Substitutions in an antibody Fv against a cupin barrel protein

The target was a Cupin 2 conserved barrel domain-containing protein from Roseobacteraceae. The site combined largely hydrophobic strands with loops rich in polar and charged residues.

Target sequence: MALNLIELLTAPDGQPFLDSSDVEFRSSNNDLMGKMARMSEPTSCRHMVFIELPAGFQSTTRVPDCDQIAVVLSGRLRIVATEGAVRSVQAGEVFRLPRAETSSHTLEVVGQETVTIMVVQA

Starting Fv: VH: QVQLVQSGAEVKKPGASVKVSCKVSGYDLDIYSVHWVRQAPGKGLEWMGGFSHSDDEPIYAQKFQGRVTMTEDTSTDTAYMELSSLRSEDTAVYYCATLELFLFFPIGFDPWGQGTLVTVSS VL: QSVVTQPPSVSAAPGQKVTISCSGSSSNVLNNPVSWYQQLPGTAPKLLIYDTNQRPSGIPDRFSGSKSGTSATLGITGLQTGDEADYYCGTRDSRLRVWVFGGGTKLTVL

This is the structural model for those sequences.
Amino acid sequence: MALNLIELLTAPDGQPFLDSSDVEFRSSNNDLMGKMARMSEPTSCRHMVFIELPAGFQSTTRVPDCDQIAVVLSGRLRIVATEGAVRSVQAGEVFRLPRAETSSHTLEVVGQETVTIMVVQA
Amino acid sequence: QVQLVQSGAEVKKPGASVKVSCKVSGYDLDIYSVHWVRQAPGKGLEWMGGFSHSDDEPIYAQKFQGRVTMTEDTSTDTAYMELSSLRSEDTAVYYCATLELFLFFPIGFDPWGQGTLVTVSS
Amino acid sequence: QSVVTQPPSVSAAPGQKVTISCSGSSSNVLNNPVSWYQQLPGTAPKLLIYDTNQRPSGIPDRFSGSKSGTSATLGITGLQTGDEADYYCGTRDSRLRVWVFGGGTKLTVL
């Protein structure tokens, strides 16, 4: 099963939309256990944080100050972009919010469970 | 509890430079950033610049571009603002403040330093 | 250049309520968190409202923040003489990657 990355993207007409793509993996020549590990292209990052969002949480509208990659560790989260683009993100799913004006969005907790996320600032 | 303590008042002549320090305790400057805001007598708050948590370099307000340098020394947890080519209209109280983040989004400045009066007179 | 606009002054009697507006644009107030600051005479600004509508610990609930479109509002109820101060809104302009403060509003409690 491929690892999918959910991204907030901009269509040619300037409209935001949410879509997903597969993470590219390449074989590693460093085979310490006789097996070929695969890894994606390394990504530079600055900080990461774990965040708990309670049921009923809804953020204010904001544009990312940095590229952000996040993993939902438990619960369900909804990304609501400008122009009505919407995507639910469940535990184990990864999403990216680029630093762009079209990345104006809110985050909402879906259901009655606390959502735990890891957010990485790229 | 976070505290910002600034260096003392300065009197300068036109054409000189001033360097104001801001000692931060209770925060790690590697994670949080210091911004600088000035206030001329009887006037409002004017943002000068600060470190973006998403970039290694500070961002300056256009008005001060080319005259201001902001640096941080993480070994001493001290931020610095240096303003060159001083003019009488640079007479102001200079504040440092830390930018609070939530989900890596800037949400407001807290706390503020006590302010440093810089007087530029001929 | 990014600009947000506040009325220069407001006044009301003790016990009354007042609102202070902060008008901006899509690249600042609409799409970015707004914060409000109280500055008592001779003191540094103090964070009063962050993230548009949240109060730091120690700020009484008679202070409130809200936003509609490109306009944010600070509300103060139960006015006290100690509330007489200058009030500033601030926000990020995400297109220009700068911060901007309003020109300030002087609150007089009569």

Numbering runs sequentially along each chain, not by an antibody scheme. All structures and outcomes were computed, with each verdict coming from a predicted interface's score and none from an experiment.

The first mutant, heavy-chain F104->L with light-chain T52->N, scored about level with the starting design, which remained the reference, meaning the best so far. The phenylalanine had lain against target H47, M48, V49, V119 and Q121, whereas leucine only grazed Q68. Either light-chain residue just brushed target T60. The contacts did not explain why losing so much packing cost so little.

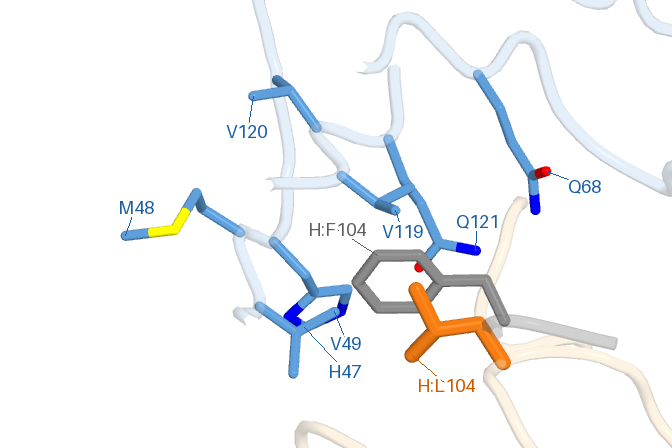
Heavy-chain F104->L, with the old side chain in gray, the new one in orange, and target residues including H47, V49, Q68 and V119 in blue. The close-ups each come from a single predicted structure, whose polar contacts are dashed; the description keeps to bonds found in a majority of the models.

Heavy-chain F104->G with light-chain N31->K was inferior by the score. Glycine removed the ring, and lysine replaced an asparagine that had hydrogen-bonded to target S104 and the V63 backbone. The complex could not be modelled reliably, and either change might have been responsible.

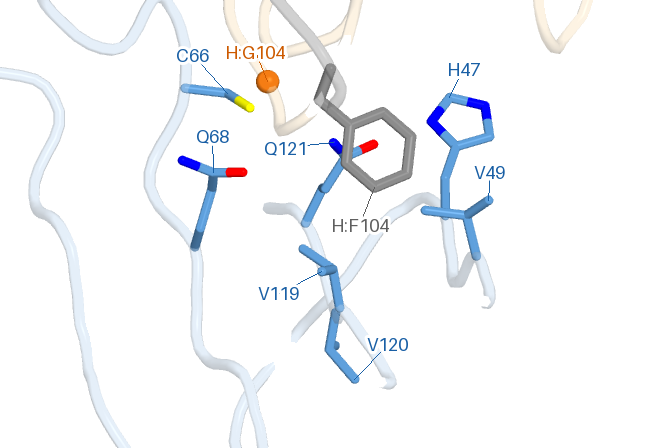
Heavy-chain F104->G beside target H47, V49, V119 and Q121.

Heavy-chain S54->N with heavy-chain L103->F was superior by the score and became the reference. The phenylalanine kept leucine's contact with target I51 and its backbone hydrogen bond to Q68, while also reaching L107, I117 and V119, plausibly filling that hydrophobic surface better. The asparagine traded serine's bond to the target D65 backbone for bonds to R46 and Q121. Neither substitution was tested alone.

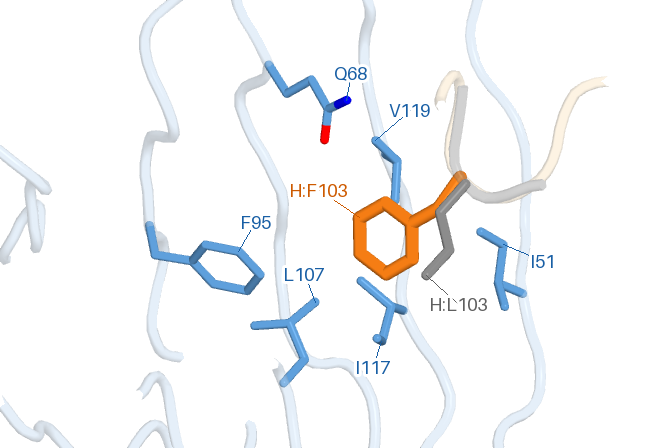
Heavy-chain L103->F among target I51, L107, I117 and V119.

Light-chain L30->R with light-chain N32->L was expected to hurt and was dropped. Arginine, like the leucine before it, only skimmed target T61, while the new leucine settled against V63. Elsewhere, heavy-chain H53 lost its hydrogen bond to target D65, but other contacts formed, leaving no clear cause.

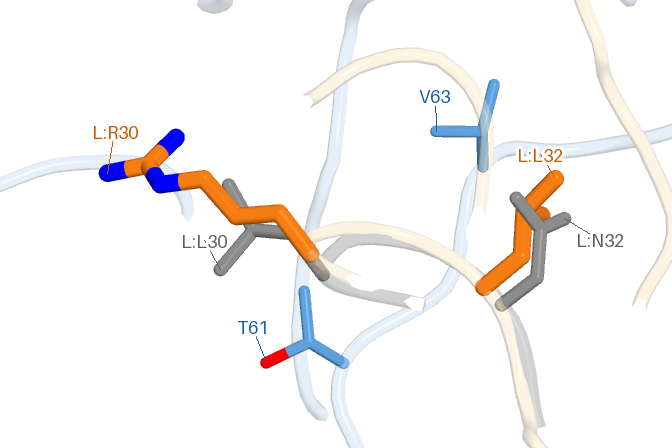
Light-chain L30->R and N32->L near target T61 and V63.

Combining heavy-chain H53->Q with the heavy-chain reversion N54->S made little difference, so the reference stood. Glutamine kept histidine's hydrogen bond to target D65 without its packing, and serine bonded to the D65 backbone and R99 instead of R46 and Q121. This polar edge seemed to accept alternative networks, which hinted that heavy-chain F103 had mattered more in the earlier gain.

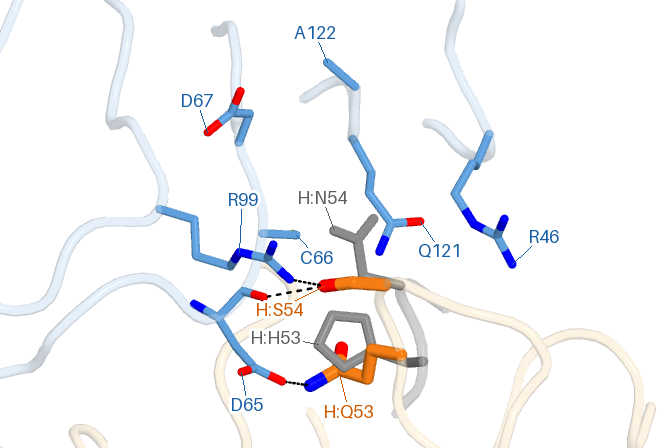
Heavy-chain H53->Q and N54->S with target R46, D65, R99 and Q121.

Heavy-chain H53->Y plus light-chain D51->H scored as inferior. Tyrosine rested on target C66 and Q121 but lacked histidine's bond to D65. On the light chain, a salt bridge to target R62 gave way to contacts with S59 and T60. The new contacts may have been poor compensation for leaving those charged residues.

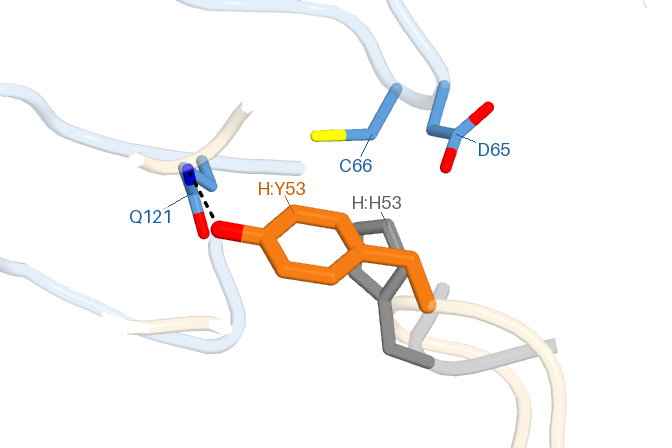
Heavy-chain H53->Y beside target D65, C66 and Q121.

Light-chain P33->T with light-chain R92->D was far inferior by the score, and no trustworthy pose emerged. Proline had rested on target R62, and arginine had formed a salt bridge with D65. Putting an acid next to that aspartate probably caused repulsion, although losing the proline could also have contributed.

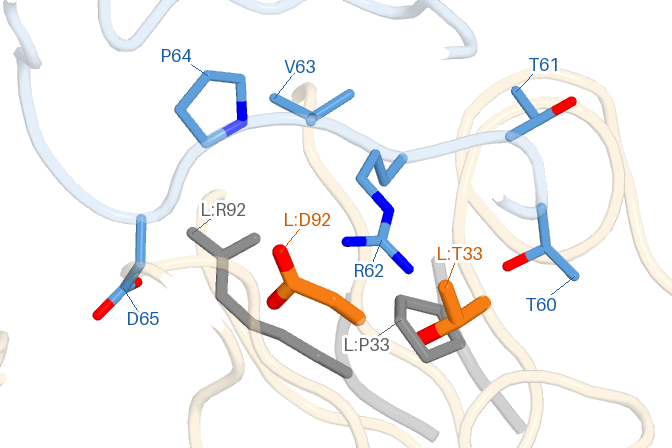
Light-chain P33->T and R92->D along the target loop from T60 to D65.

Heavy-chain I31->N with light-chain R92->N came out roughly neutral and was not kept. The heavy-chain change gave up packing on target H47, while the light-chain asparagine replaced the salt bridge to target D65 with a hydrogen bond. A neutral polar partner for that aspartate apparently sufficed.

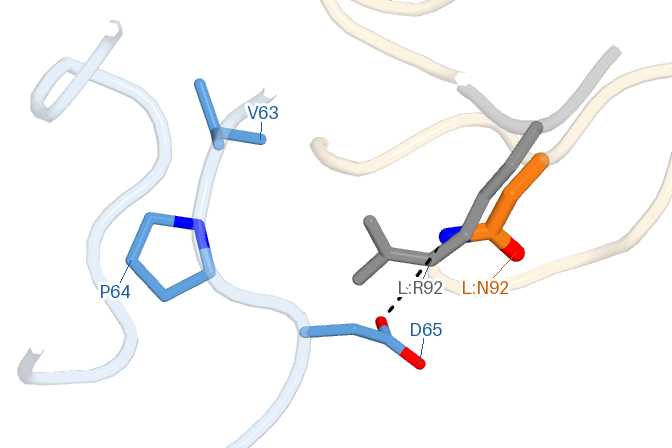
Light-chain R92->N near target V63, P64 and D65.

Heavy-chain P58->I with heavy-chain F105->L was expected to help, and both entered the reference. Neither proline nor isoleucine made a lasting target contact. The phenylalanine had touched target R62, V63, P64, Q68 and H105, whereas leucine met only R62 and D65. Meanwhile, heavy-chain N54 took over from its neighbor H53 in bonding to target D65. The loops may have seated better, but the contacts offered no clear explanation.

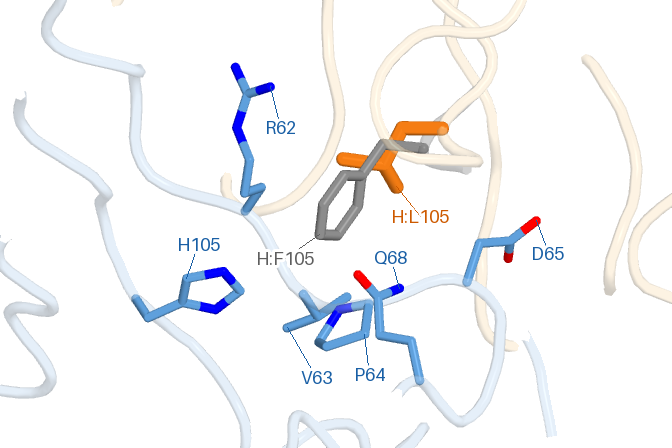
Heavy-chain F105->L with target R62, P64, D65, Q68 and H105.

Light-chain N32->L with light-chain S94->I scored as superior and was carried forward as the reference. Serine had only grazed the target, but isoleucine lay against D65, R99 and E101 and made a backbone hydrogen bond to R99. Charged side chains have carbon stems that a hydrophobic group can cover, which may have outweighed the lost salt bridge between heavy-chain D55 and target R99. The leucine remained peripheral and had also appeared in an inferior mutant, though its share here was not isolated.

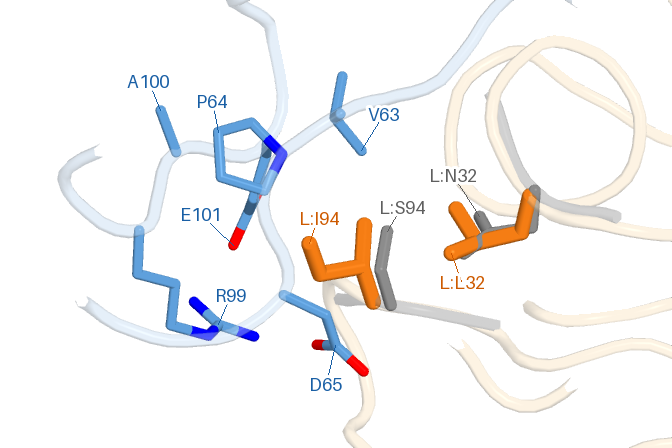
Light-chain S94->I and N32->L with target V63, D65, R99 and E101.

Heavy-chain P106->F with light-chain N31->G was expected to hurt badly. Proline had brushed target D65, and phenylalanine found no stable partner. Glycine preserved the backbone bond to target V63 but lost asparagine's packing there and its bond to S104. Heavy-chain N54 also lost contacts with target R46, C66 and Q121. Removing a proline and adding a glycine may both have loosened the loops.

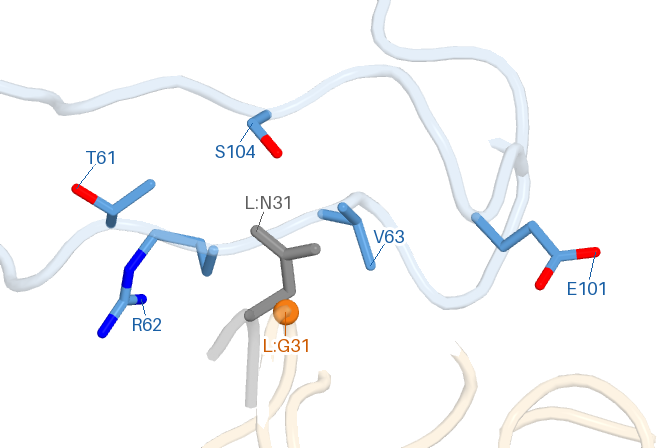
Light-chain N31->G beside target R62, V63 and S104.

The mutant carrying heavy-chain L105->V and light-chain L32->V was inferior by the score. The heavy-chain leucine had leaned on target R62, which the shorter valine scarcely reached, and heavy-chain F104 lost its contact with target Q68. The light-chain position stayed marginal, so reduced reach on the heavy chain was one plausible cause.

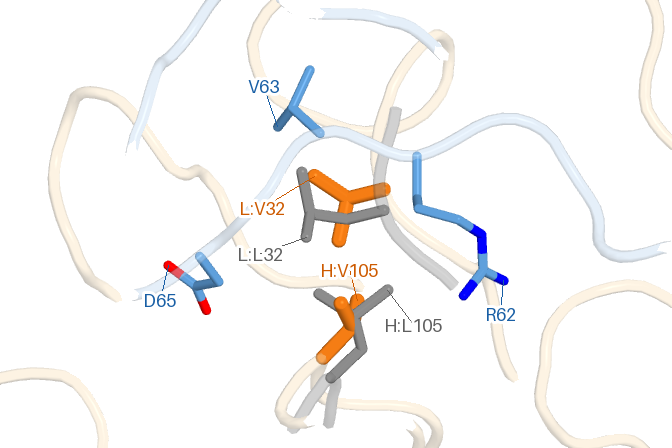
Heavy-chain L105->V and light-chain L32->V near target R62, V63 and D65.

Heavy-chain L105->T with light-chain R97->S was also expected to hurt. Serine removed a positive charge close to target R99, in principle a relief, but the small, polar threonine lost the packing on target R62. Heavy-chain N54 lost its bond to target Q121 as well. Any electrostatic benefit was apparently too small to compensate.

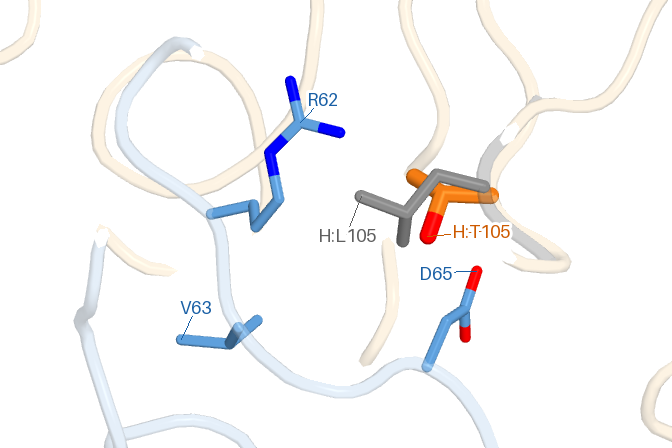
Heavy-chain L105->T beside target R62, V63 and D65.

Heavy-chain L105->I with light-chain R92->E scored as inferior to the reference. Isoleucine retained the contact with target R62, although heavy-chain F104 came away from target Q68. Glutamate turned the salt bridge with target D65 into a meeting of negative charges, consistent with the repulsion suspected for aspartate.

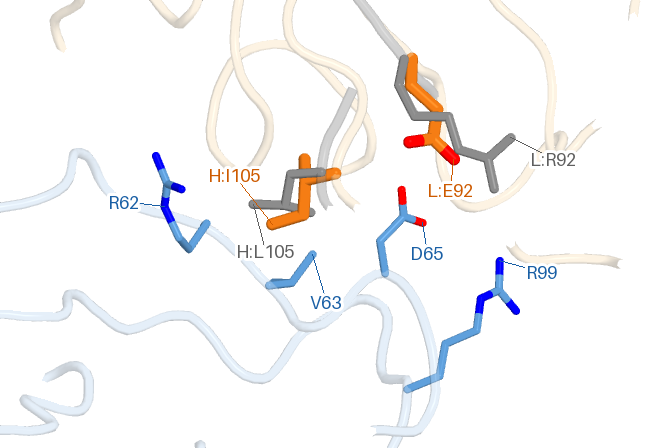
Heavy-chain L105->I and light-chain R92->E with target R62, D65 and R99.

Heavy-chain F103->L with heavy-chain F104->L was far inferior by the score. The leucine at 103 kept target I51 and picked up F57 but lost R62, L107, I117 and V119. The one at 104 kept target C66, Q68 and V119 but lost H47, V49 and Q121. Heavy-chain H53 and N54 also shed hydrogen bonds. The leucines probably underfilled the site. The same pair had been tolerated in the first mutant, but against a reference that still lacked heavy-chain F103.

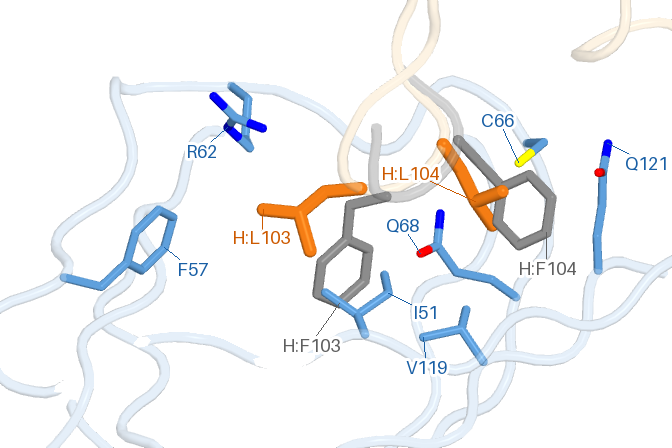
Heavy-chain F103->L and F104->L among target I51, F57, Q68 and V119.

Heavy-chain F104->I with light-chain R92->I was expected to hurt severely and gave no dependable model of the complex. It removed both the ring that had covered the target strands and the charge that had paired with target D65, so the two effects could not be separated.

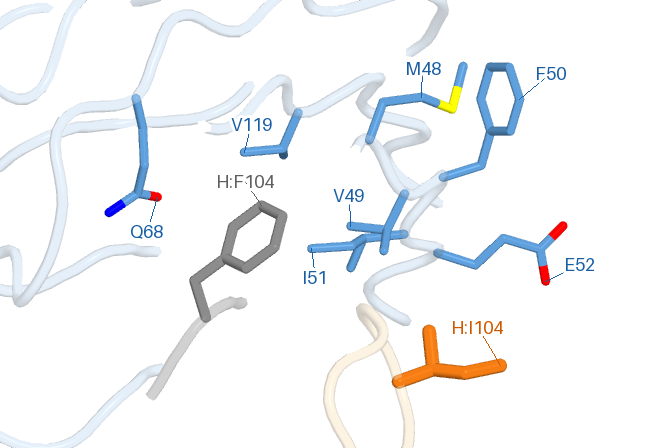
Heavy-chain F104->I, laid onto the earlier design's pose, with target V49, I51, Q68 and V119.

The best design overall carried heavy-chain S54->N, P58->I, L103->F and F105->L with light-chain N32->L and S94->I. It was far superior to the start by the score, and its interface was predicted with confidence.

Final Fv: VH: QVQLVQSGAEVKKPGASVKVSCKVSGYDLDIYSVHWVRQAPGKGLEWMGGFSHNDDEIIYAQKFQGRVTMTEDTSTDTAYMELSSLRSEDTAVYYCATLELFFFLPIGFDPWGQGTLVTVSS VL: QSVVTQPPSVSAAPGQKVTISCSGSSSNVLNLPVSWYQQLPGTAPKLLIYDTNQRPSGIPDRFSGSKSGTSATLGITGLQTGDEADYYCGTRDIRLRVWVFGGGTKLTVL

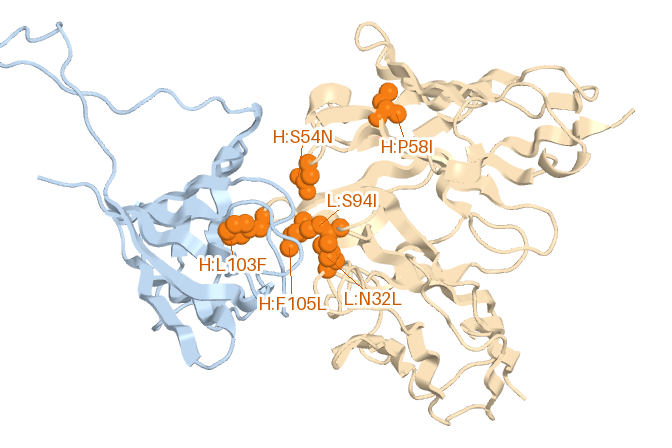
The whole final complex, with the target in pale blue, the binder in pale orange, and side chains that differ from the start as orange spheres.

The predictions favored an aromatic heavy-chain CDR3 over the target's hydrophobic strands. Heavy-chain F102 covered target I51, L53 and F57, heavy-chain F103 reached target L107, I117 and V119, and heavy-chain F104 lay across target H47, V49 and Q121. Around that core they favored leucine at heavy-chain 105 against target R62, hydrogen-bonding residues at heavy-chain 53 and 54, and light-chain N31 against target V63 and S104. They also favored arginine or a neutral hydrogen-bond donor at light-chain 92 for target D65, and isoleucine at light-chain 94 against target R99 and E101.

Because every substitution came paired, the warnings remained inferences. The predictions argued against acids at light-chain 92, beta-branched residues at heavy-chain 105, replacing light-chain N31, and shrinking heavy-chain F103 and F104 together.